Side-chain changes in a minibinder against a Herbiconiux NTF2 family protein

The starting design is a 68-residue minibinder directed at a nuclear transport factor 2 family protein from Herbiconiux. Every structure and binding outcome described here comes from computation, with no experiment behind it.

Target sequence: MSNLPLVERFWAANATGDVDTLKAVLAPDVEWTVVGRTVPIAKTYHGQDEFFGELIATLIASFTPGTVQMTVTGMFEDLERSTVVTQVHERAESITGATFDNDIVTVMTIADGRIVASAEYMDLLEVSRSIPTPE

Starting design: GMDPFFFNYILDVAEDEDFKERVREFYERVKDFDWEELTEEEKEFIRELNEFVARYIREFRRRHGGRR

Folding the sequences together gives this model.
Amino acid sequence: MSNLPLVERFWAANATGDVDTLKAVLAPDVEWTVVGRTVPIAKTYHGQDEFFGELIATLIASFTPGTVQMTVTGMFEDLERSTVVTQVHERAESITGATFDNDIVTVMTIADGRIVASAEYMDLLEVSRSIPTPE
Amino acid sequence: GMDPFFFNYILDVAEDEDFKERVREFYERVKDFDWEELTEEEKEFIRELNEFVARYIREFRRRHGGRR
């Protein structure tokens, strides 16, 4: 059975700010990784509490509302691995004055009808310019 | 138009009902405008919301401790 509809629901909920649907499609113990070693947000967030309370909160605080544009540019799956790859283009204006302009890939793993893991790959130089360091 | 995720996230994490009502009323007033169409007063309220989220992040980290 295809996992594309589940991941499509995730991205649609993200685009409309449907937080309840996001919580429903993610496993409670989801492991979300921003892949990389050179910026503070590049780490693994364990469970929905860290995903929403740390990663999402940081992103929300970093960008000017009304400037965020996100487009899903591709999506495909590997049924044997229960994996969906999503290609996204995102452009936004940061509170730092930088423009974030990034081509992002997420590799999501699905189990029991929920997203249990996501690895997110992006240009981290854009992150360093746009997302303030917490301290 | 204004990003609904920004406002819905704040409404999800905020506890003060008077504050939440202010956020709802503000969003309904501005949801169809771009950033550049906002008054300086409206932009200032959005900065207050950014500061709210920044405080929320600091409190979240304090409660959950840093991971080592």

The binder meets the target mainly through its first and third helices. On helix 1, Phe5, Phe6 and Tyr9 gather around target Ile60, and Asp12 forms a salt bridge with target Lys23. Helix 3 lays Val53, Ile57, Phe60 and Arg61 along the target's helical stretch from Asp49 to Ala61. Binder Met2, Trp35 and Ile46 reach the target loop that follows, around Thr64 and Pro65. Each variant is compared with the working design, meaning the best one so far.

Alanine in place of binder Phe5 is predicted to impair binding severely. From helix 1, the phenyl ring reaches target Asn14, Gly17, Val19, Leu22, Ile56 and Ile60, whereas the methyl group only grazes this patch. Binder Asn8 also loses its hydrogen bond to the target Gly17 backbone, and binder Tyr9 no longer rests against target Phe52. Alanine is probably too small to cover the surface, and Phe5 stays.

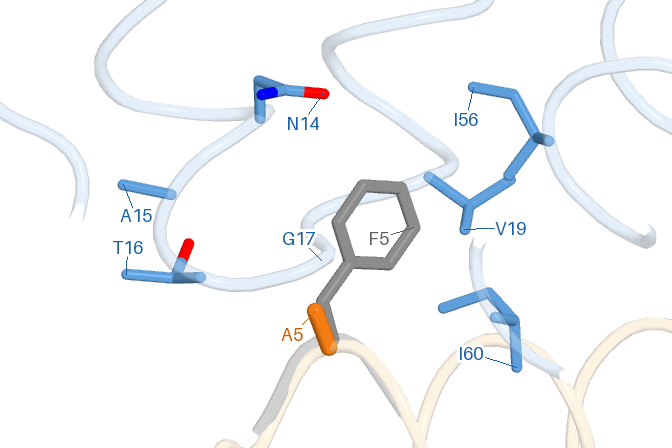
Alanine (orange) in place of binder Phe5 (gray), with target residues in blue, including Asn14, Gly17, Val19, Ile56 and Ile60. The close-ups each come from a single predicted structure, whose polar contacts are dashed; the text counts only contacts that most of the models share.

Phenylalanine in place of binder Trp35 is predicted to be neutral. Either ring at this loop position leans on target Thr64, so that contact does not seem to need the larger indole. Elsewhere, binder Asp12 slips off target Val19. The change is not adopted.

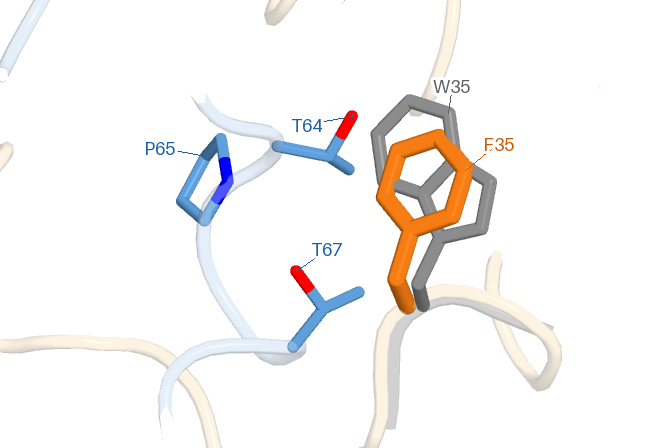
Phenylalanine in place of binder Trp35, beside target Thr64, Pro65 and Thr67.

With methionine in place of binder Ile46, predicted binding is weaker. Both side chains extend from helix 3 to target Pro65, so the contacts do not explain the difference. The stiffer, branched isoleucine may fit the proline ring better than a flexible chain does. Ile46 is retained.

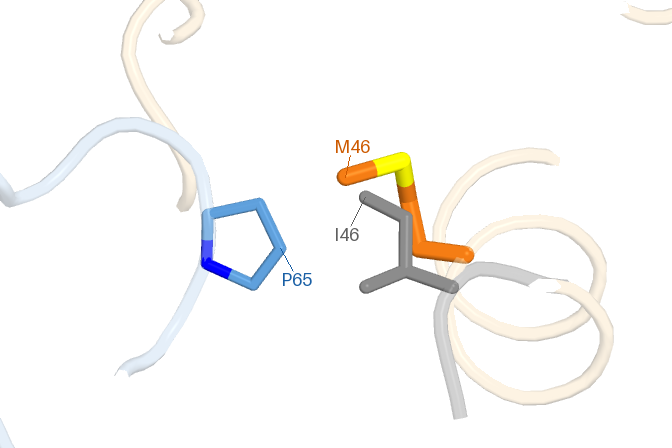
Methionine in place of binder Ile46, next to target Pro65.

Threonine in place of binder Phe5 is expected to reduce affinity sharply. It touches target Gly17 and hydrogen bonds to that residue's backbone, but gives up the ring's other partners, including target Val19, Leu22, Ile56 and Ile60. The polar bond apparently cannot repay the lost hydrophobic cover, and threonine is also a poor helix former. The starting sequence remains the working design.

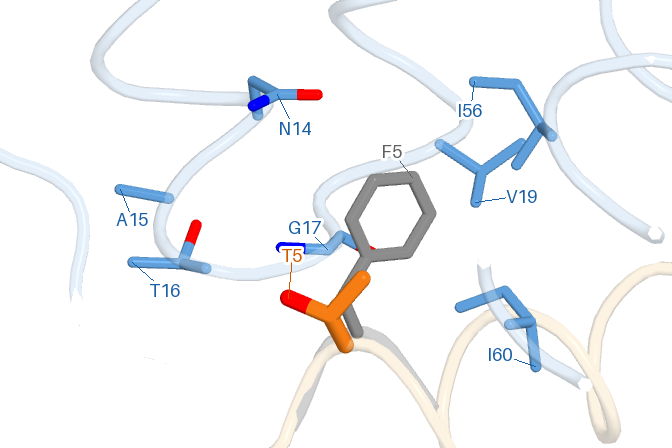
Threonine in place of binder Phe5, with target Asn14 to Gly17, Val19, Ile56 and Ile60.

Threonine in place of binder Arg67 leaves predicted binding about the same. The position lies in the C-terminal tail, where neither residue keeps a lasting hold on the target, which fits the lack of effect. Arg67 stays.

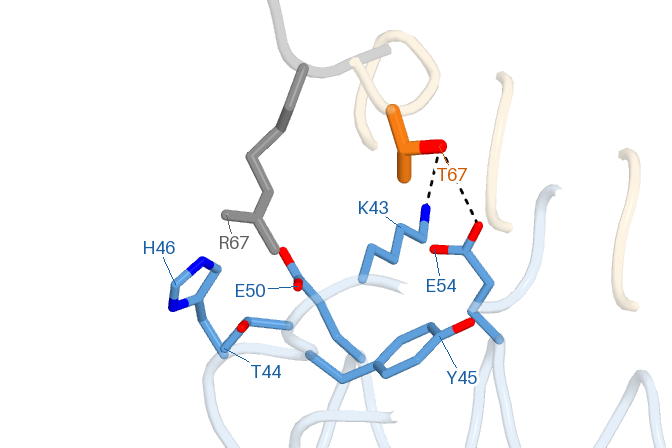
Threonine in place of binder Arg67, shown with target Lys43 to His46, Glu50 and Glu54.

Leucine in place of binder Phe5 is predicted to improve binding. Its reach is narrower than the ring's, taking in only target Gly17 and Ile60. New contacts appear elsewhere, however: binder Trp35 meets target Thr67, and binder Asn50 hydrogen bonds to the backbone of target Ala61. One reading is that leucine supplies the hydrophobic bulk that alanine and threonine lack, while letting the binder settle more closely against the target loop than phenylalanine does. Leu5 enters the working design.

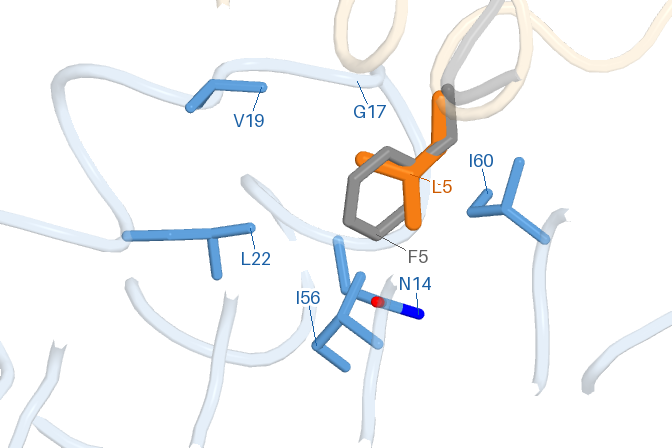
Leucine in place of binder Phe5, among target Asn14, Gly17, Val19, Leu22, Ile56 and Ile60.

The variant with tyrosine in place of binder Trp35 outperforms the working design in silico. Tyrosine keeps the contacts with target Thr64 and Thr67 and adds Gly66, while binder Asn50 gains a hydrogen bond to the backbone of target Phe63. Binder Asp12 draws away from target Val19 and from the like charge of target Asp20. A closer fit along the loop and less repulsion could both contribute. Phenylalanine was tried before Leu5 was present, so the comparison does not isolate the tyrosine hydroxyl. Tyr35 is carried forward.

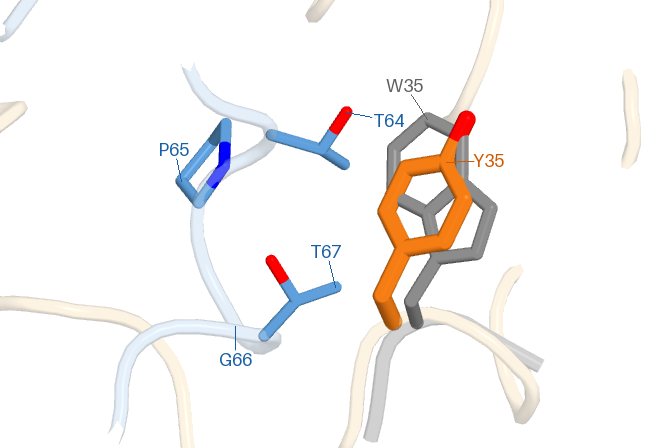
Tyrosine in place of binder Trp35, alongside target Thr64, Pro65, Gly66 and Thr67.

Valine in place of binder Tyr35 is predicted to be strongly deleterious. The short side chain still touches target Thr67 but loses Thr64 and Gly66, and binder Asn50 loses hydrogen bonds to the backbone of target Ile60 and Phe63. Binder Leu5, whose contact with target Ile60 comes and goes between models, picks it up here without rescuing the variant. A broad aromatic ring seems to be needed to span this loop and may help hold Asn50 in position. Tyr35 stays.

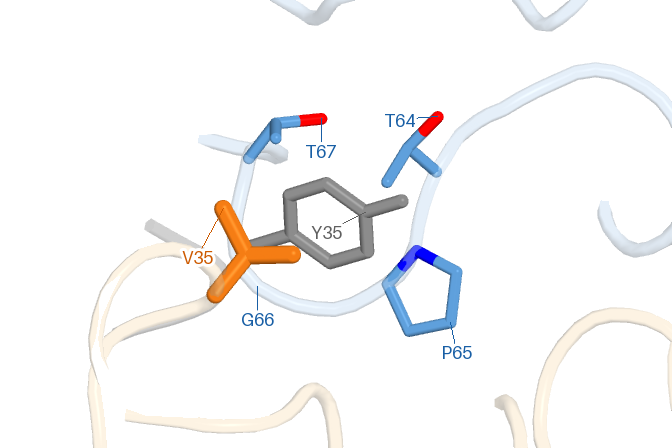
Valine in place of binder Tyr35, with target Thr64 through Thr67.

Aspartate in place of binder Phe60 makes little difference to predicted binding. The ring on helix 3 lies across target Asp49, Glu50, Gly53 and Glu54, while aspartate only brushes Gly53. Binder Arg61 loses both its salt bridge to target Glu54 and its contact with target Pro134. In exchange, binder Arg68 pairs with Glu54 and binder Asn50 reaches target Ile95. These shifts may cancel, and a phenyl ring may gain little from so acidic a surface anyway. The working design keeps Phe60.

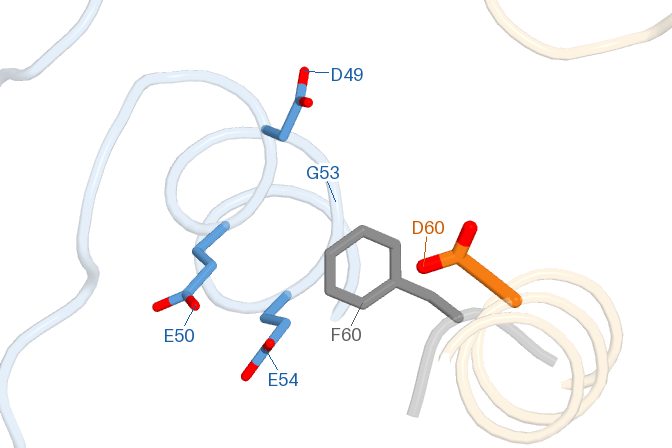
Aspartate in place of binder Phe60, near target Asp49, Glu50, Gly53 and Glu54.

With methionine in place of binder Phe6, predicted binding is much weaker. This helix 1 position contacts target Ile60 and Pro65 before and after, and binder Leu5 even gains contact with Ile60, so the pattern of contacts does not account for the drop. A flat, rigid ring plausibly fills the space between the isoleucine and proline better than a slender chain. Phe6 is kept.

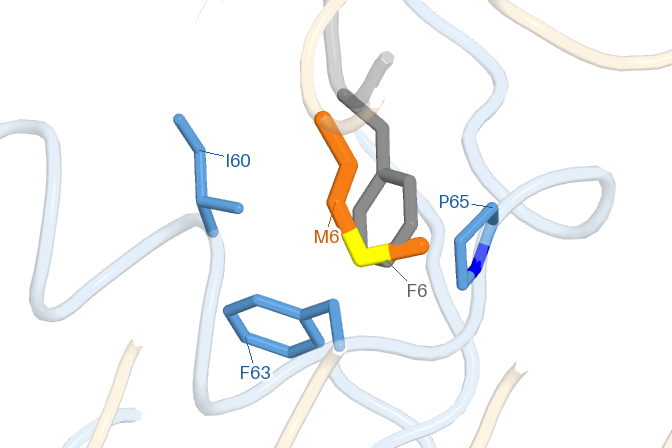
Methionine in place of binder Phe6, with target Ile60, Phe63 and Pro65.

Glutamate in place of binder Tyr9 is expected to reduce affinity greatly. The tyrosine on helix 1 nestles against target Phe52, Ile56, Ala57 and Ile60 and hydrogen bonds to the Phe52 backbone. The variant cannot be placed reliably on the target, so its contacts are unknown. Losing the ring and bringing a charge to a hydrophobic patch are both likely to be costly. The change is discarded.

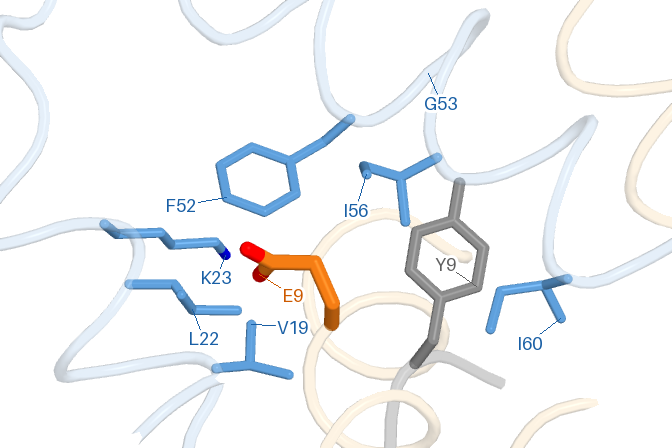
Glutamate in place of binder Tyr9, with the variant laid onto the earlier design's pose near target Leu22, Lys23, Phe52, Ile56 and Ile60.

The variant with tryptophan in place of binder Phe6 underperforms in silico by a wide margin. The indole keeps target Ile60 and Pro65 and adds a hydrogen bond to the Ile60 backbone, and binder Asn8 settles against target Gly17. However, binder Asp3 loses target Pro65, binder Tyr35 loses target Gly66 and Thr67, and binder Asp12 comes near the negative charge of target Asp20. The larger ring appears to pry the binder off the loop. Taken with the methionine result, this suggests a site sensitive to both size and shape, and Phe6 remains.

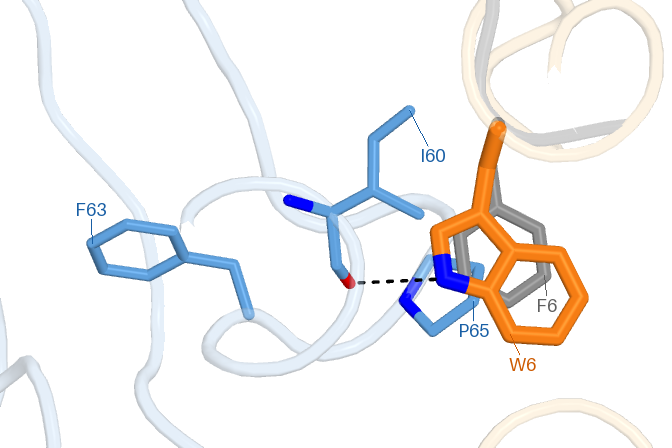
Tryptophan in place of binder Phe6, beside target Ile60, Phe63 and Pro65.

Leucine in place of binder Tyr56 is predicted to be beneficial. The tyrosine on helix 3 only skims target Gly53 and Ala57, and leucine has no persistent target partner, so direct contacts offer no explanation. Leucine favors helices and may steady this one, or it may remove bulk that sits awkwardly at the edge of the interface. Leu56 joins Leu5 and Tyr35 in the working design.

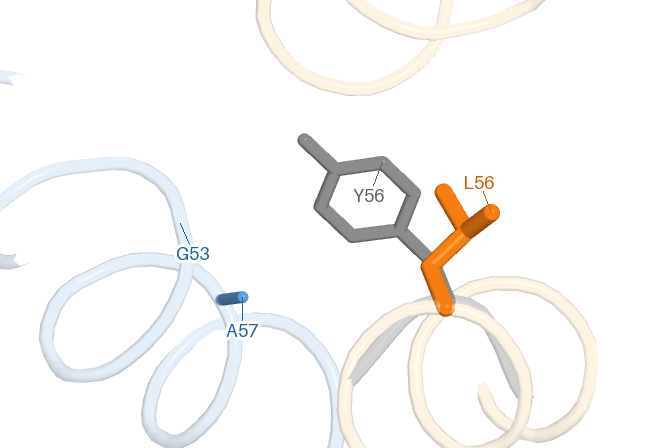
Leucine in place of binder Tyr56, shown with target Gly53 and Ala57.

Glutamate in place of binder Asp12 is expected to leave affinity essentially unchanged. Either acid on helix 1 forms the salt bridge with target Lys23, and in this comparison both lie near target Asp20, so the balance of attraction and repulsion is probably similar. The longer chain reaches target Val19, and binder Arg67 pairs with target Glu50, with no clear net benefit. Asp12 stays.

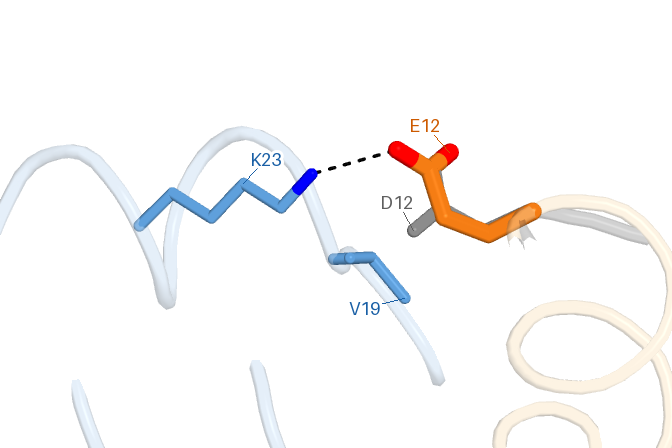
Glutamate in place of binder Asp12, next to target Val19 and Lys23.

The variant with methionine in place of binder Asn8 performs on a par with the working design in silico. At this helix 1 position, a hydrogen bond to the backbone of target Gly17 gives way to nonpolar contact with the same residue, which looks like an even trade. Binder Asp12 also touches target Val19, and binder Arg67 forms a salt bridge with target Glu50. Asn8 is retained.

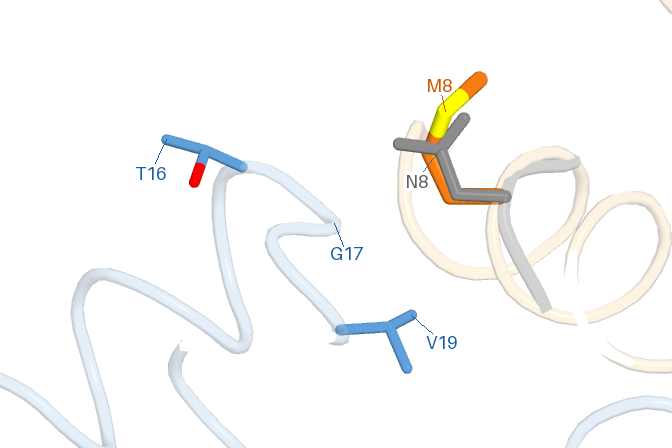
Methionine in place of binder Asn8, with target Thr16, Gly17 and Val19.

Tryptophan in place of binder Asn50 is predicted to be neutral. From helix 3, asparagine hydrogen bonds to the backbone of target Ile60, Ala61 and Phe63, where the target helix ends. Tryptophan keeps only the bond to Phe63 but spreads over target Ala61, Phe63, Thr64, Pro65 and Ile95. Binder Asp12 gains target Val19, and binder Met2 loses target Gly66. The added surface seems to offset the lost hydrogen bonds and no more, and the change is not adopted.

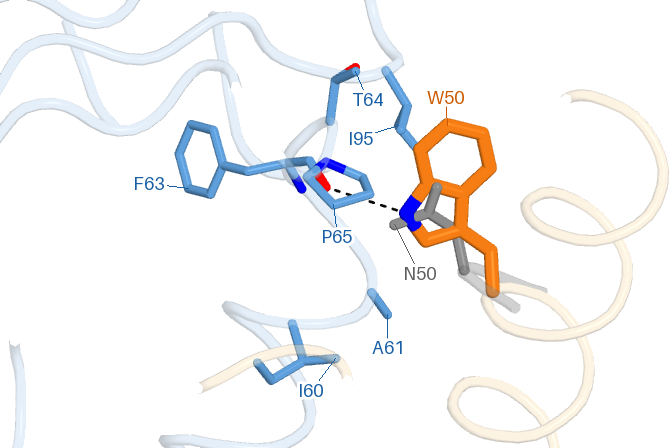
Tryptophan in place of binder Asn50, among target Ile60, Ala61, Phe63, Thr64, Pro65 and Ile95.

The best design overall carries leucine in place of Phe5, tyrosine in place of Trp35 and leucine in place of Tyr56. Its predicted binding is much stronger than that of the starting design, and its interface is modelled with confidence.

Final design: GMDPLFFNYILDVAEDEDFKERVREFYERVKDFDYEELTEEEKEFIRELNEFVARLIREFRRRHGGRR

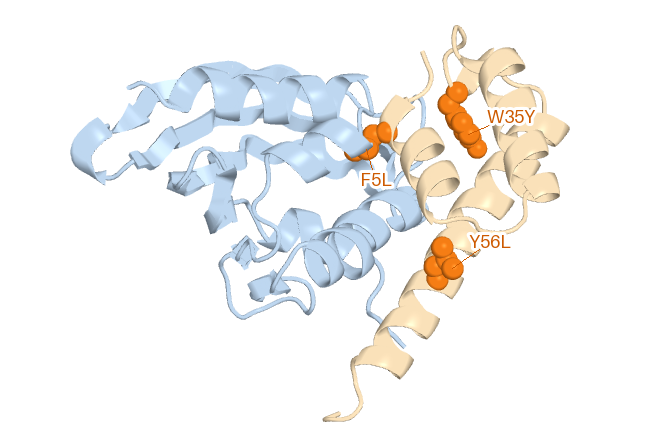
The whole final complex, with the target in pale blue, the binder in pale orange and the side chains that differ from the start as orange spheres.

For this target, the predictions favor a closely fitted hydrophobic cluster on binder helix 1, spanning target Gly17, Ile60 and Pro65. Binder position 5 does best with leucine, less well with phenylalanine and poorly with alanine or threonine. Position 6 favors phenylalanine over both flexible methionine and bulky tryptophan. Position 9 favors tyrosine, which combines a ring with a hydrogen bond to the target backbone, though glutamate is the only alternative tried.

Along the target loop from Phe63 to Thr67, the predictions favor an aromatic residue at binder position 35, with tyrosine the best tried, and isoleucine over methionine at 46. Binder position 50 accepts asparagine or tryptophan, both able to hydrogen bond to the target backbone, and leucine is preferred to tyrosine at the peripheral position 56. Binder positions 8, 12, 60 and 67 each tolerate the one change tried, although the change at 12 preserves an acid opposite target Lys23. The changes to avoid, as modelled, are small side chains at binder positions 5 and 35, a different size or shape at 6, and an acid at 9. An added hydrogen bond or a wider spread of contacts does not by itself bring stronger predicted binding, so each side chain is best judged together with its effect on the rest of the interface.